The starting design is an 81-residue minibinder set against the VRR-NUC domain of zebrafish Fanconi-associated nuclease 1.

Target sequence: VETLQDLIADVWSTQEGRVCALINWERFSTPQQAQSLVACLGGHFLSGVFLRMAKDYRHCRGGLPDLVVWSTSSNKYKLVEVKGPNDRLSQKQQIWLDELRKLGADVEVCHVT

Starting binder: LKIRFQLPAEVRRVLANPGNRRARHYREAIERAARRIGDDEVYAGFTSFLYSALDAVERWIREFGKDEVVRALEALYRRRQ

Folding the sequences together gives this model.
């Protein structure tokens, strides 16, 4: 437990913007932009998400809100699930929304036409 | 208001297509969220990056057992504010 805790913390805290194997940072425009997202989301939120994934990984492979929007000026963010006119939330999506809100995340469902 | 997309180039090209209904929906949703944040510049991207962490968690469960991984993550979660 102690060693595994140290491994997880080391991977996340010492390699977060460049080489964190848990997150594909190569899809970000710059490492600094990826680091800014992690700073906005925060460690409490991220560790809570990963904890849920560990407890029930079979049901966590889908259903996250589609989008994240964030600001480096205010460190604010929003997670956004986009729904078209005839689109409905799946069970996986609803469970994720509930869990994310329990973690204190700023989550919205955006109904578009 | 300035929105900087953090997306692969191929996805950005699809989102730039004004005739694509899904792209229009994503752009509208991003613009609404940006206005609610209220800053003059925001970034936008997909949450799919979090799913790569799921693969790593699964590997750790295979190697250390679910109970050990959950205990380690719970301890980290409790240390965060």
């Amino acid at each position: 437990v102690e060693t595994l805790q140290d491994l997880i913390a080391d991977v996340w805290s010492t390699q977060e913007g460049r080489v964190c194997a848990l997150i594909n940072w190569e899809r970000f425009s710059t490492p600094q932009q990826a680091q800014s997202l992690v700073a906005c989301l925060g460690g409490h939120f991220l560790s809570g998400v990963f904890l849920r994934m560990a407890k029930d990984y079979r049901h966590c492979r889908g259903g996250l809100p589609d989008l994240v929007v964030w600001s480096t000026s205010s460190n604010k963010y929003k997670l956004v699930e986009v729904k078209g006119p005839n689109d409905r939330l799946s069970q996986k999506q609803q469970i994720w929304l509930d869990e994310l809100r329990k973690l204190g995340a700023d989550v919205e469902v955006c109904h578009v036409t | 208001l300035k929105i900087r997309f953090q997306l692969p180039a191929e996805v950005r090209r699809v989102l730039a297509n004004p005739g694509n209904r899904r792209a229009r929906h994503y752009r509208e949703a991003i613009e609404r969220a940006a206005r609610r944040i209220g800053d003059d510049e925001v970034y936008a991207g997909f949450t799919s990056f979090l799913y790569s962490a799921l693969d790593a968690v699964e590997r750790w469960i295979r190697e250390f057992g679910k109970d050990e991984v959950v205990r380690a993550l719970e301890a980290l979660y409790r240390r965060r504010q």

Every structure and outcome here comes from a structure prediction model, and none from a binding experiment.

The binder's second strand pairs with the target's backbone at Val68 and Trp70, and its second helix lies across the neighbouring sheet. Helix 3 follows the target loop around Arg61 and Leu64, while helix 4 rests on the target helices bearing Ile8 and Leu51. Each variant mutates the binder and is ranked against the incumbent, the best design so far.

## Variant 1: positions 47, 50 and 72

The mutations are p.Thr47Met, p.Leu50Tyr and p.Ala72Met. Thr47 hydrogen-bonds to the target backbone at Pro65 and Asp66, Leu50 touches target Leu64, and Ala72 meets target Leu4 and Gln5.

The set is predicted to be tolerated, and the starting design remains the incumbent. Met47 keeps the Asp66 bond, Tyr50 reaches a hydrophobic patch around target Phe50, and Met72 shifts to target Leu7. Extra packing need not bring a net gain.

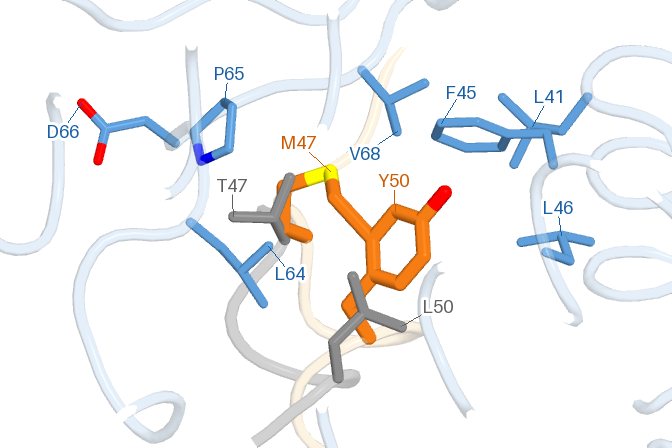
Mutations p.Thr47Met and p.Leu50Tyr near target Leu46, Leu64 and Asp66, with old side chains gray, new ones orange and target residues blue. Dashes in these pictures mark polar contacts in a single prediction; the text counts only contacts that most of the models share.

## Variant 2: position 80

In p.Arg80Asn, a helix 4 arginine resting on target Gly43 is replaced.

Predicted affinity is higher, making this the incumbent. Asn80 touches target Trp12 as well as Gly43. A neutral amide may suit this site better than a long, charged side chain.

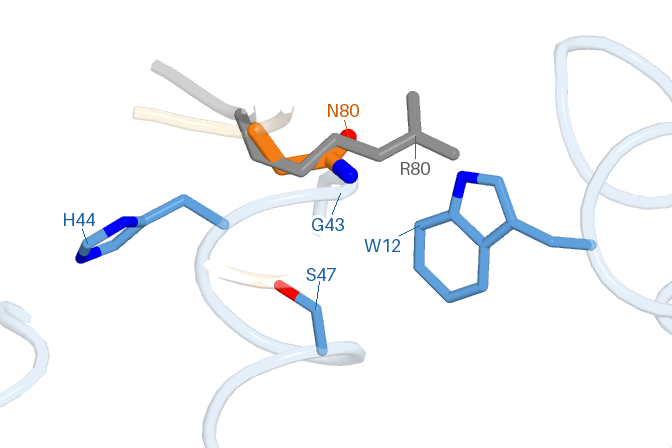
Mutation p.Arg80Asn with target Trp12, Gly43, His44 and Ser47.

## Variant 3: positions 6, 52 and 66

This variant combines p.Gln6Ala, p.Ser52Asp and p.Lys66Gln. The original residues hydrogen-bond to the target: Gln6 to Ser29 and Gln33, Ser52 to Asn24, and Lys66 to Lys55.

The combination is predicted to strengthen binding, and all three mutations are carried forward. Ala6 keeps only packing, against target Gln33 and Trp70. Asp52 forms a salt bridge with target Arg27, and Gln66 bonds to the backbone of target Ala54 and Lys55. Either new polar interaction could help, but neither is tested alone here.

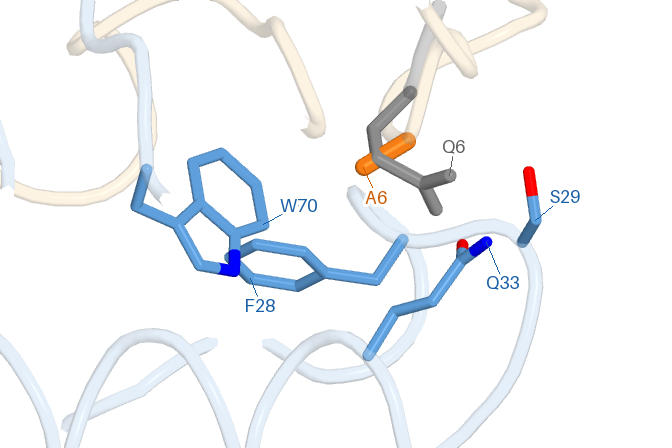
Mutation p.Gln6Ala with target Phe28, Ser29, Gln33 and Trp70.

## Variant 4: position 52

Here p.Asp52Thr replaces the aspartate that engages target Asn24 and Arg27.

Predicted affinity is about the same, so Asp52 stays. Thr52 gives up both partners and packs against target Leu22, which suggests that the salt bridge is dispensable.

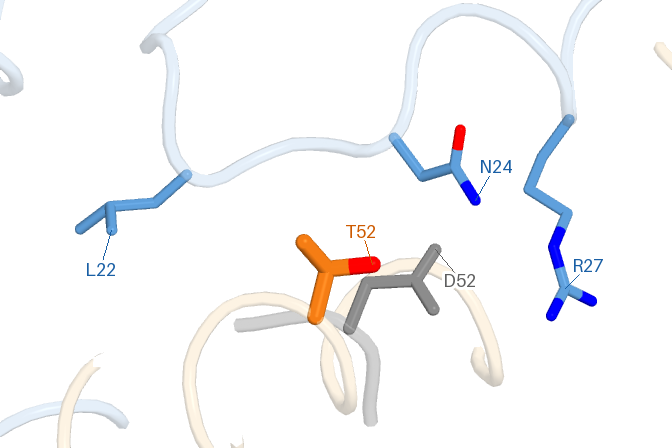
Mutation p.Asp52Thr with target Leu22, Asn24 and Arg27.

## Variant 5: position 43

The mutation p.Tyr43Glu alters a strand residue lying against target Gln33, Trp70 and Thr72.

It is predicted to be tolerated, and the incumbent stands. Glu43 preserves the backbone pairing with Trp70 and hydrogen-bonds to Gln33. The main chain probably matters more here than the ring.

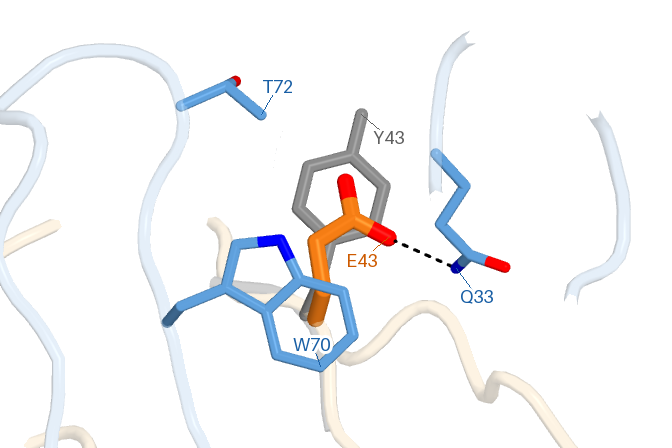
Mutation p.Tyr43Glu with target Gln33, Trp70 and Thr72.

## Variant 6: positions 5 and 69

The pair p.Phe5Leu and p.Val69Thr affects the interface rim. Binder Phe5 grazes target Ser29 and Gln33, and binder Val69 just reaches target Leu4 and Ala54.

Predicted affinity is slightly higher, and both mutations join the incumbent. The Leu5 backbone hydrogen-bonds to Ser29, while Thr69 remains peripheral. A small adjustment of the pose may be responsible.

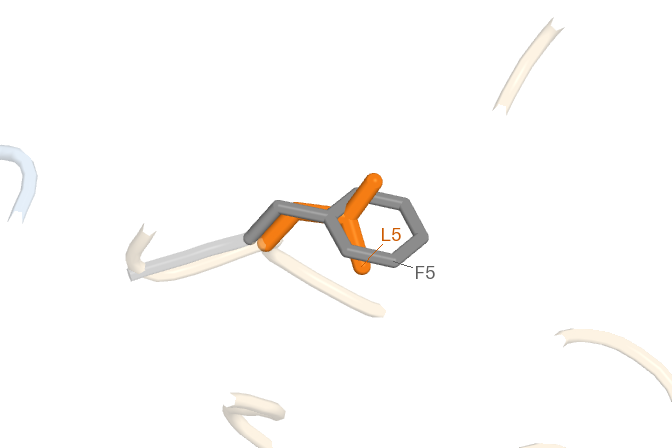
Mutation p.Phe5Leu, with no target residue near enough to draw.

## Variant 7: positions 25, 43 and 55

Next come p.His25Ser, p.Tyr43Pro and p.Asp55Glu. His25 touches target Val112, Tyr43 pairs with target Trp70, and Asp55 forms a salt bridge with target Arg61.

Together they are predicted to weaken binding and are dropped. Ser25 still touches Val112 and Pro43 retains a backbone bond to Trp70, but Glu55 has no stable partner. The lost salt bridge may contribute, as may proline, which lacks an amide hydrogen and generally fits strands poorly.

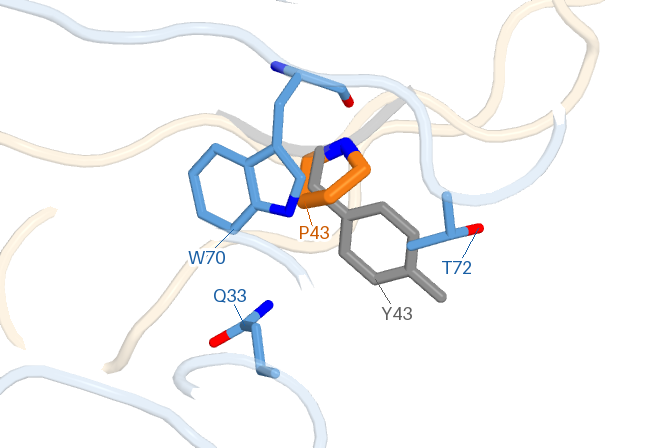
Mutation p.Tyr43Pro with target Gln33, Trp70 and Thr72.

## Variant 8: positions 6, 43 and 54

The mutations are p.Ala6Leu, p.Tyr43Asn and p.Leu54Phe. Ala6 and Tyr43 share target Gln33 and Trp70, while Leu54 contacts target Met53, Cys60 and Arg61.

Predicted affinity hardly moves, and none is kept. Leu6 only brushes Gln33, Asn43 maintains the strand pairing, and Phe54 adds target Tyr57. These sites appear permissive, although opposing effects could cancel.

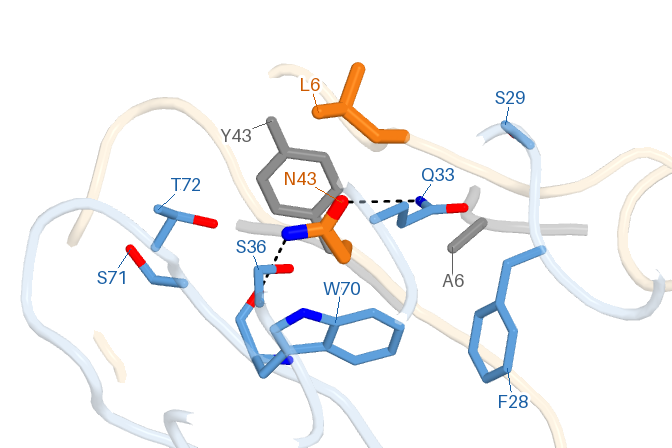
Mutations p.Tyr43Asn and p.Ala6Leu near target Phe28, Gln33 and Trp70.

## Variant 9: positions 25 and 80

Two glutamines enter through p.His25Gln and p.Asn80Gln. His25 lies on target Val112, and Asn80 on target Trp12 and Gly43.

The pair is predicted to be tolerated without displacing the incumbent. Those contacts persist, and Gln80 adds target His44, consistent with either neutral amide suiting position 80.

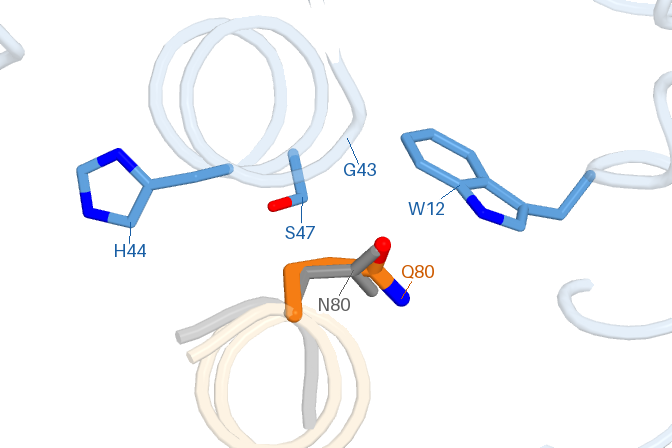
Mutation p.Asn80Gln with target Trp12, Gly43, His44 and Ser47.

## Variant 10: positions 37, 47 and 60

This variant carries p.Ile37Phe, p.Thr47Pro and p.Trp60Glu. Ile37 sits on the target sheet near Val69 and Lys78, Thr47 bonds to target Pro65 and Asp66, and Trp60 covers target Leu4, Ile8 and Leu22.

The set is predicted to be damaging and is discarded. Phe37 trades Lys78 for target Ser71, Pro47 loses both hydrogen bonds, and Glu60 keeps only Leu4. Lost backbone bonding and a charge on a hydrophobic patch are both plausible causes.

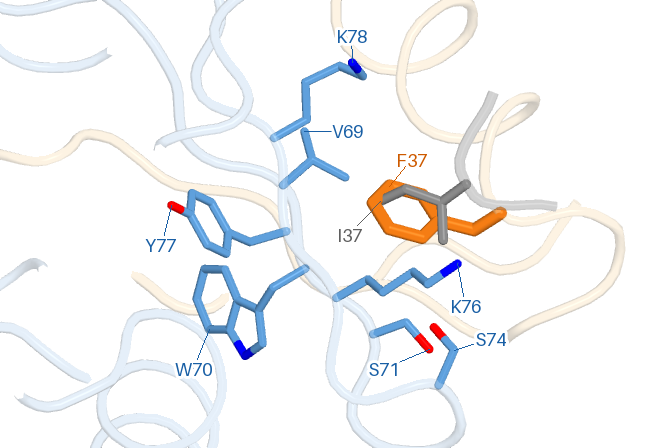
Mutation p.Ile37Phe near target Val69, Ser71, Lys76, Tyr77 and Lys78.

## Variant 11: positions 34, 52 and 77

Consider p.Ala34Phe, p.Asp52Leu and p.Tyr77Thr together. Ala34 skims target Val69, Asp52 pairs with target Arg27, and binder Tyr77 lies against target His44, Ser47, Gly48, Leu51 and Leu103.

Predicted affinity is far lower, so the incumbent stays. Phe34 finds no lasting contact, Leu52 loses the salt bridge, and Thr77 scarcely reaches the target helix. Since variant 4 tolerates losing that bridge, the missing tyrosine ring is the leading suspect, though the other mutations may contribute.

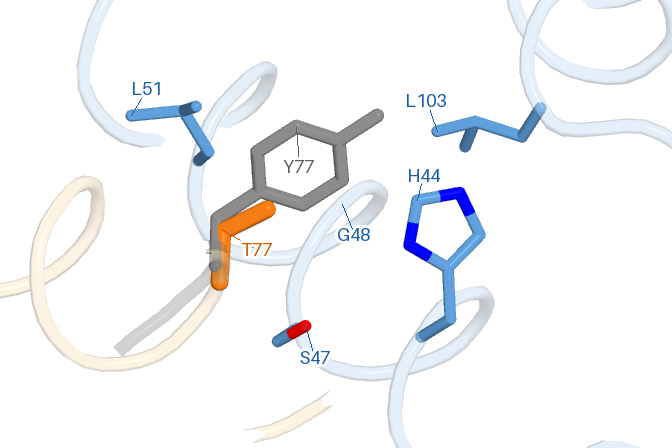
Mutation p.Tyr77Thr with target His44, Ser47, Gly48, Leu51 and Leu103.

## Variant 12: positions 49 and 61

Helix 3 receives p.Phe49Thr and p.Ile61Tyr. Phe49 nestles among target Ile23, Phe28 and Leu37, and Ile61 touches target Ala54 and Tyr57.

The pair is predicted to weaken binding and is not retained. Thr49 and Tyr61 hydrogen-bond to the target backbone at Asn24 and Ala54 respectively, but pack only against Phe28 and Tyr57. The new bonds apparently do not repay the lost hydrophobic burial.

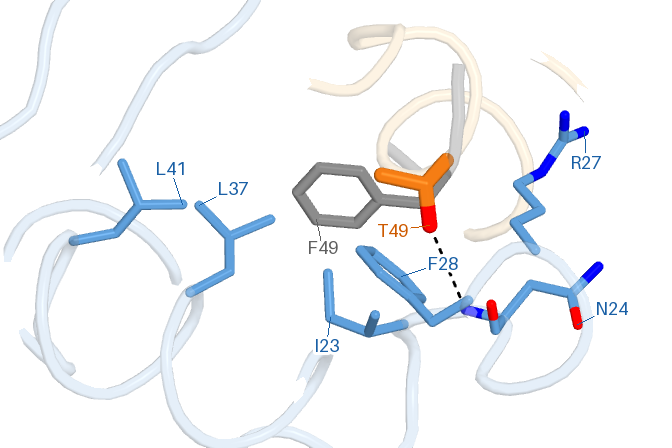
Mutation p.Phe49Thr near target Ile23, Asn24, Phe28 and Leu37.

## Variant 13: position 43

With p.Tyr43Leu, an aliphatic side chain replaces the ring beside target Gln33, Trp70 and Thr72.

The mutation is predicted to be tolerated, and Tyr43 remains. Leu43 loses Thr72 but keeps the other contacts, including the backbone bond, again pointing to a role for the main chain.

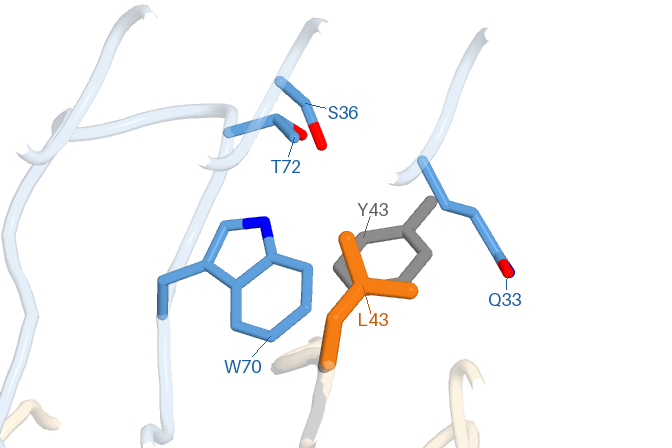
Mutation p.Tyr43Leu with target Gln33, Ser36, Trp70 and Thr72.

## Variant 14: positions 6 and 32

Here p.Ala6Gln restores a starting residue alongside p.Arg32Val. Ala6 touches target Gln33 and Trp70, while Arg32 rests on target Cys110 and bonds to the backbone of target His111.

Predicted affinity is essentially unchanged, and the incumbent holds. Gln6 makes no persistent contact, and Val32 keeps only Cys110. Neither alanine at position 6 nor the His111 bond seems essential.

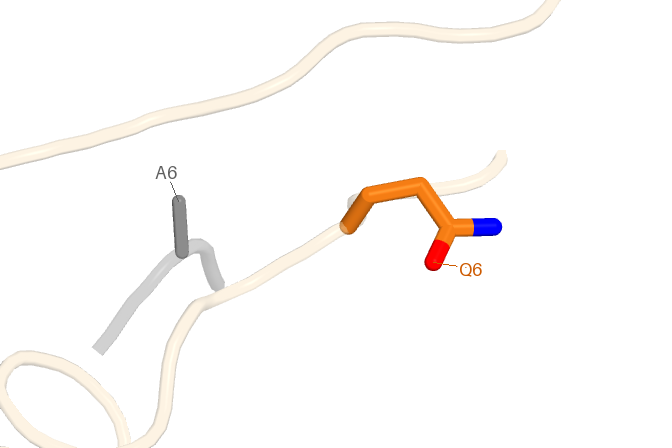
Mutation p.Ala6Gln, with the old binder overlaid on the new pose and no target residue near enough to draw.

## Variant 15: position 45

The mutation p.Gly45Ala adds a methyl group where the binder backbone pairs with target Val68.

This is predicted to be tolerated, and Gly45 stays. Ala45 keeps the pairing and touches target Phe28 and Trp70, while binder Ala6 loses its packing. The gain and loss may offset each other.

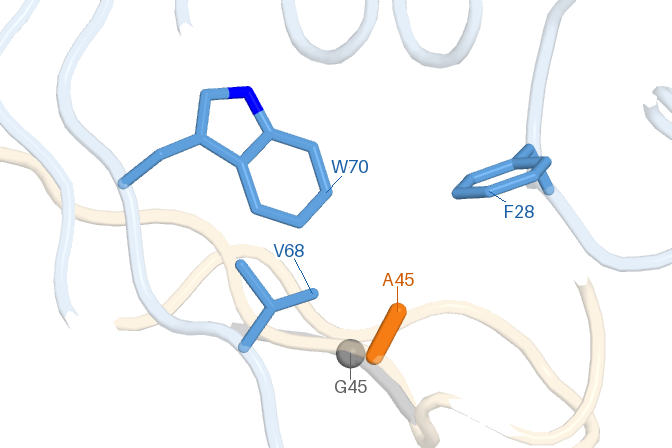
Mutation p.Gly45Ala with target Phe28, Val68 and Trp70.

## What the predictions favor

The best design overall is variant 6, carrying p.Phe5Leu, p.Gln6Ala, p.Ser52Asp, p.Lys66Gln, p.Val69Thr and p.Arg80Asn. Its predicted affinity is far higher than the starting design's, and its interface is modelled with confidence.

Final binder: LKIRLALPAEVRRVLANPGNRRARHYREAIERAARRIGDDEVYAGFTSFLYDALDAVERWIREFGQDETVRALEALYRRNQ

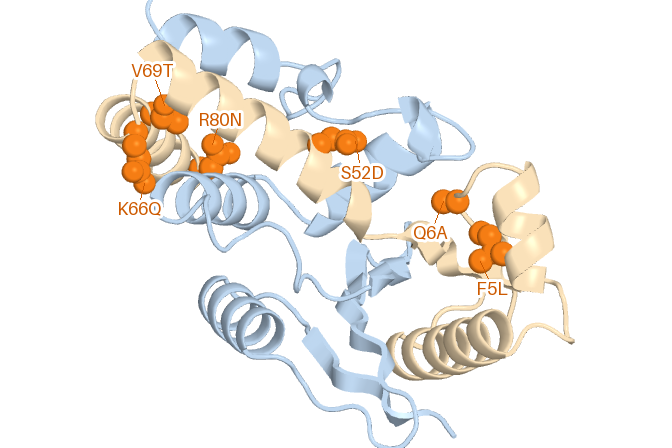
The final complex, with the target pale blue, the binder pale orange and side chains that differ from the start as orange spheres.

The predictions favor a binder that pairs its strand with target Val68 and Trp70 and keeps the backbone bond from position 47 to target Asp66. Large hydrophobic side chains appear to carry the surrounding interface: binder Phe49 by target Ile23 and Leu37, Trp60 over target Ile8 and Leu22, and Tyr77 against target Gly48 and Leu51. Binder Ile37, Ile61 and Asp55, which faces target Arg61, also seem worth preserving. These side-chain assignments are all inferred from combined mutations.

The clearest single preference is for asparagine over arginine at binder position 80, where glutamine also appears acceptable. Glutamine at 66 may help by bonding to the end of a target helix, while positions 6, 43 and 52 accept several side chains. The predictions argue against proline at 43 or 47, and against exchanging the aromatics at 49, 60 and 77 for small polar or charged residues.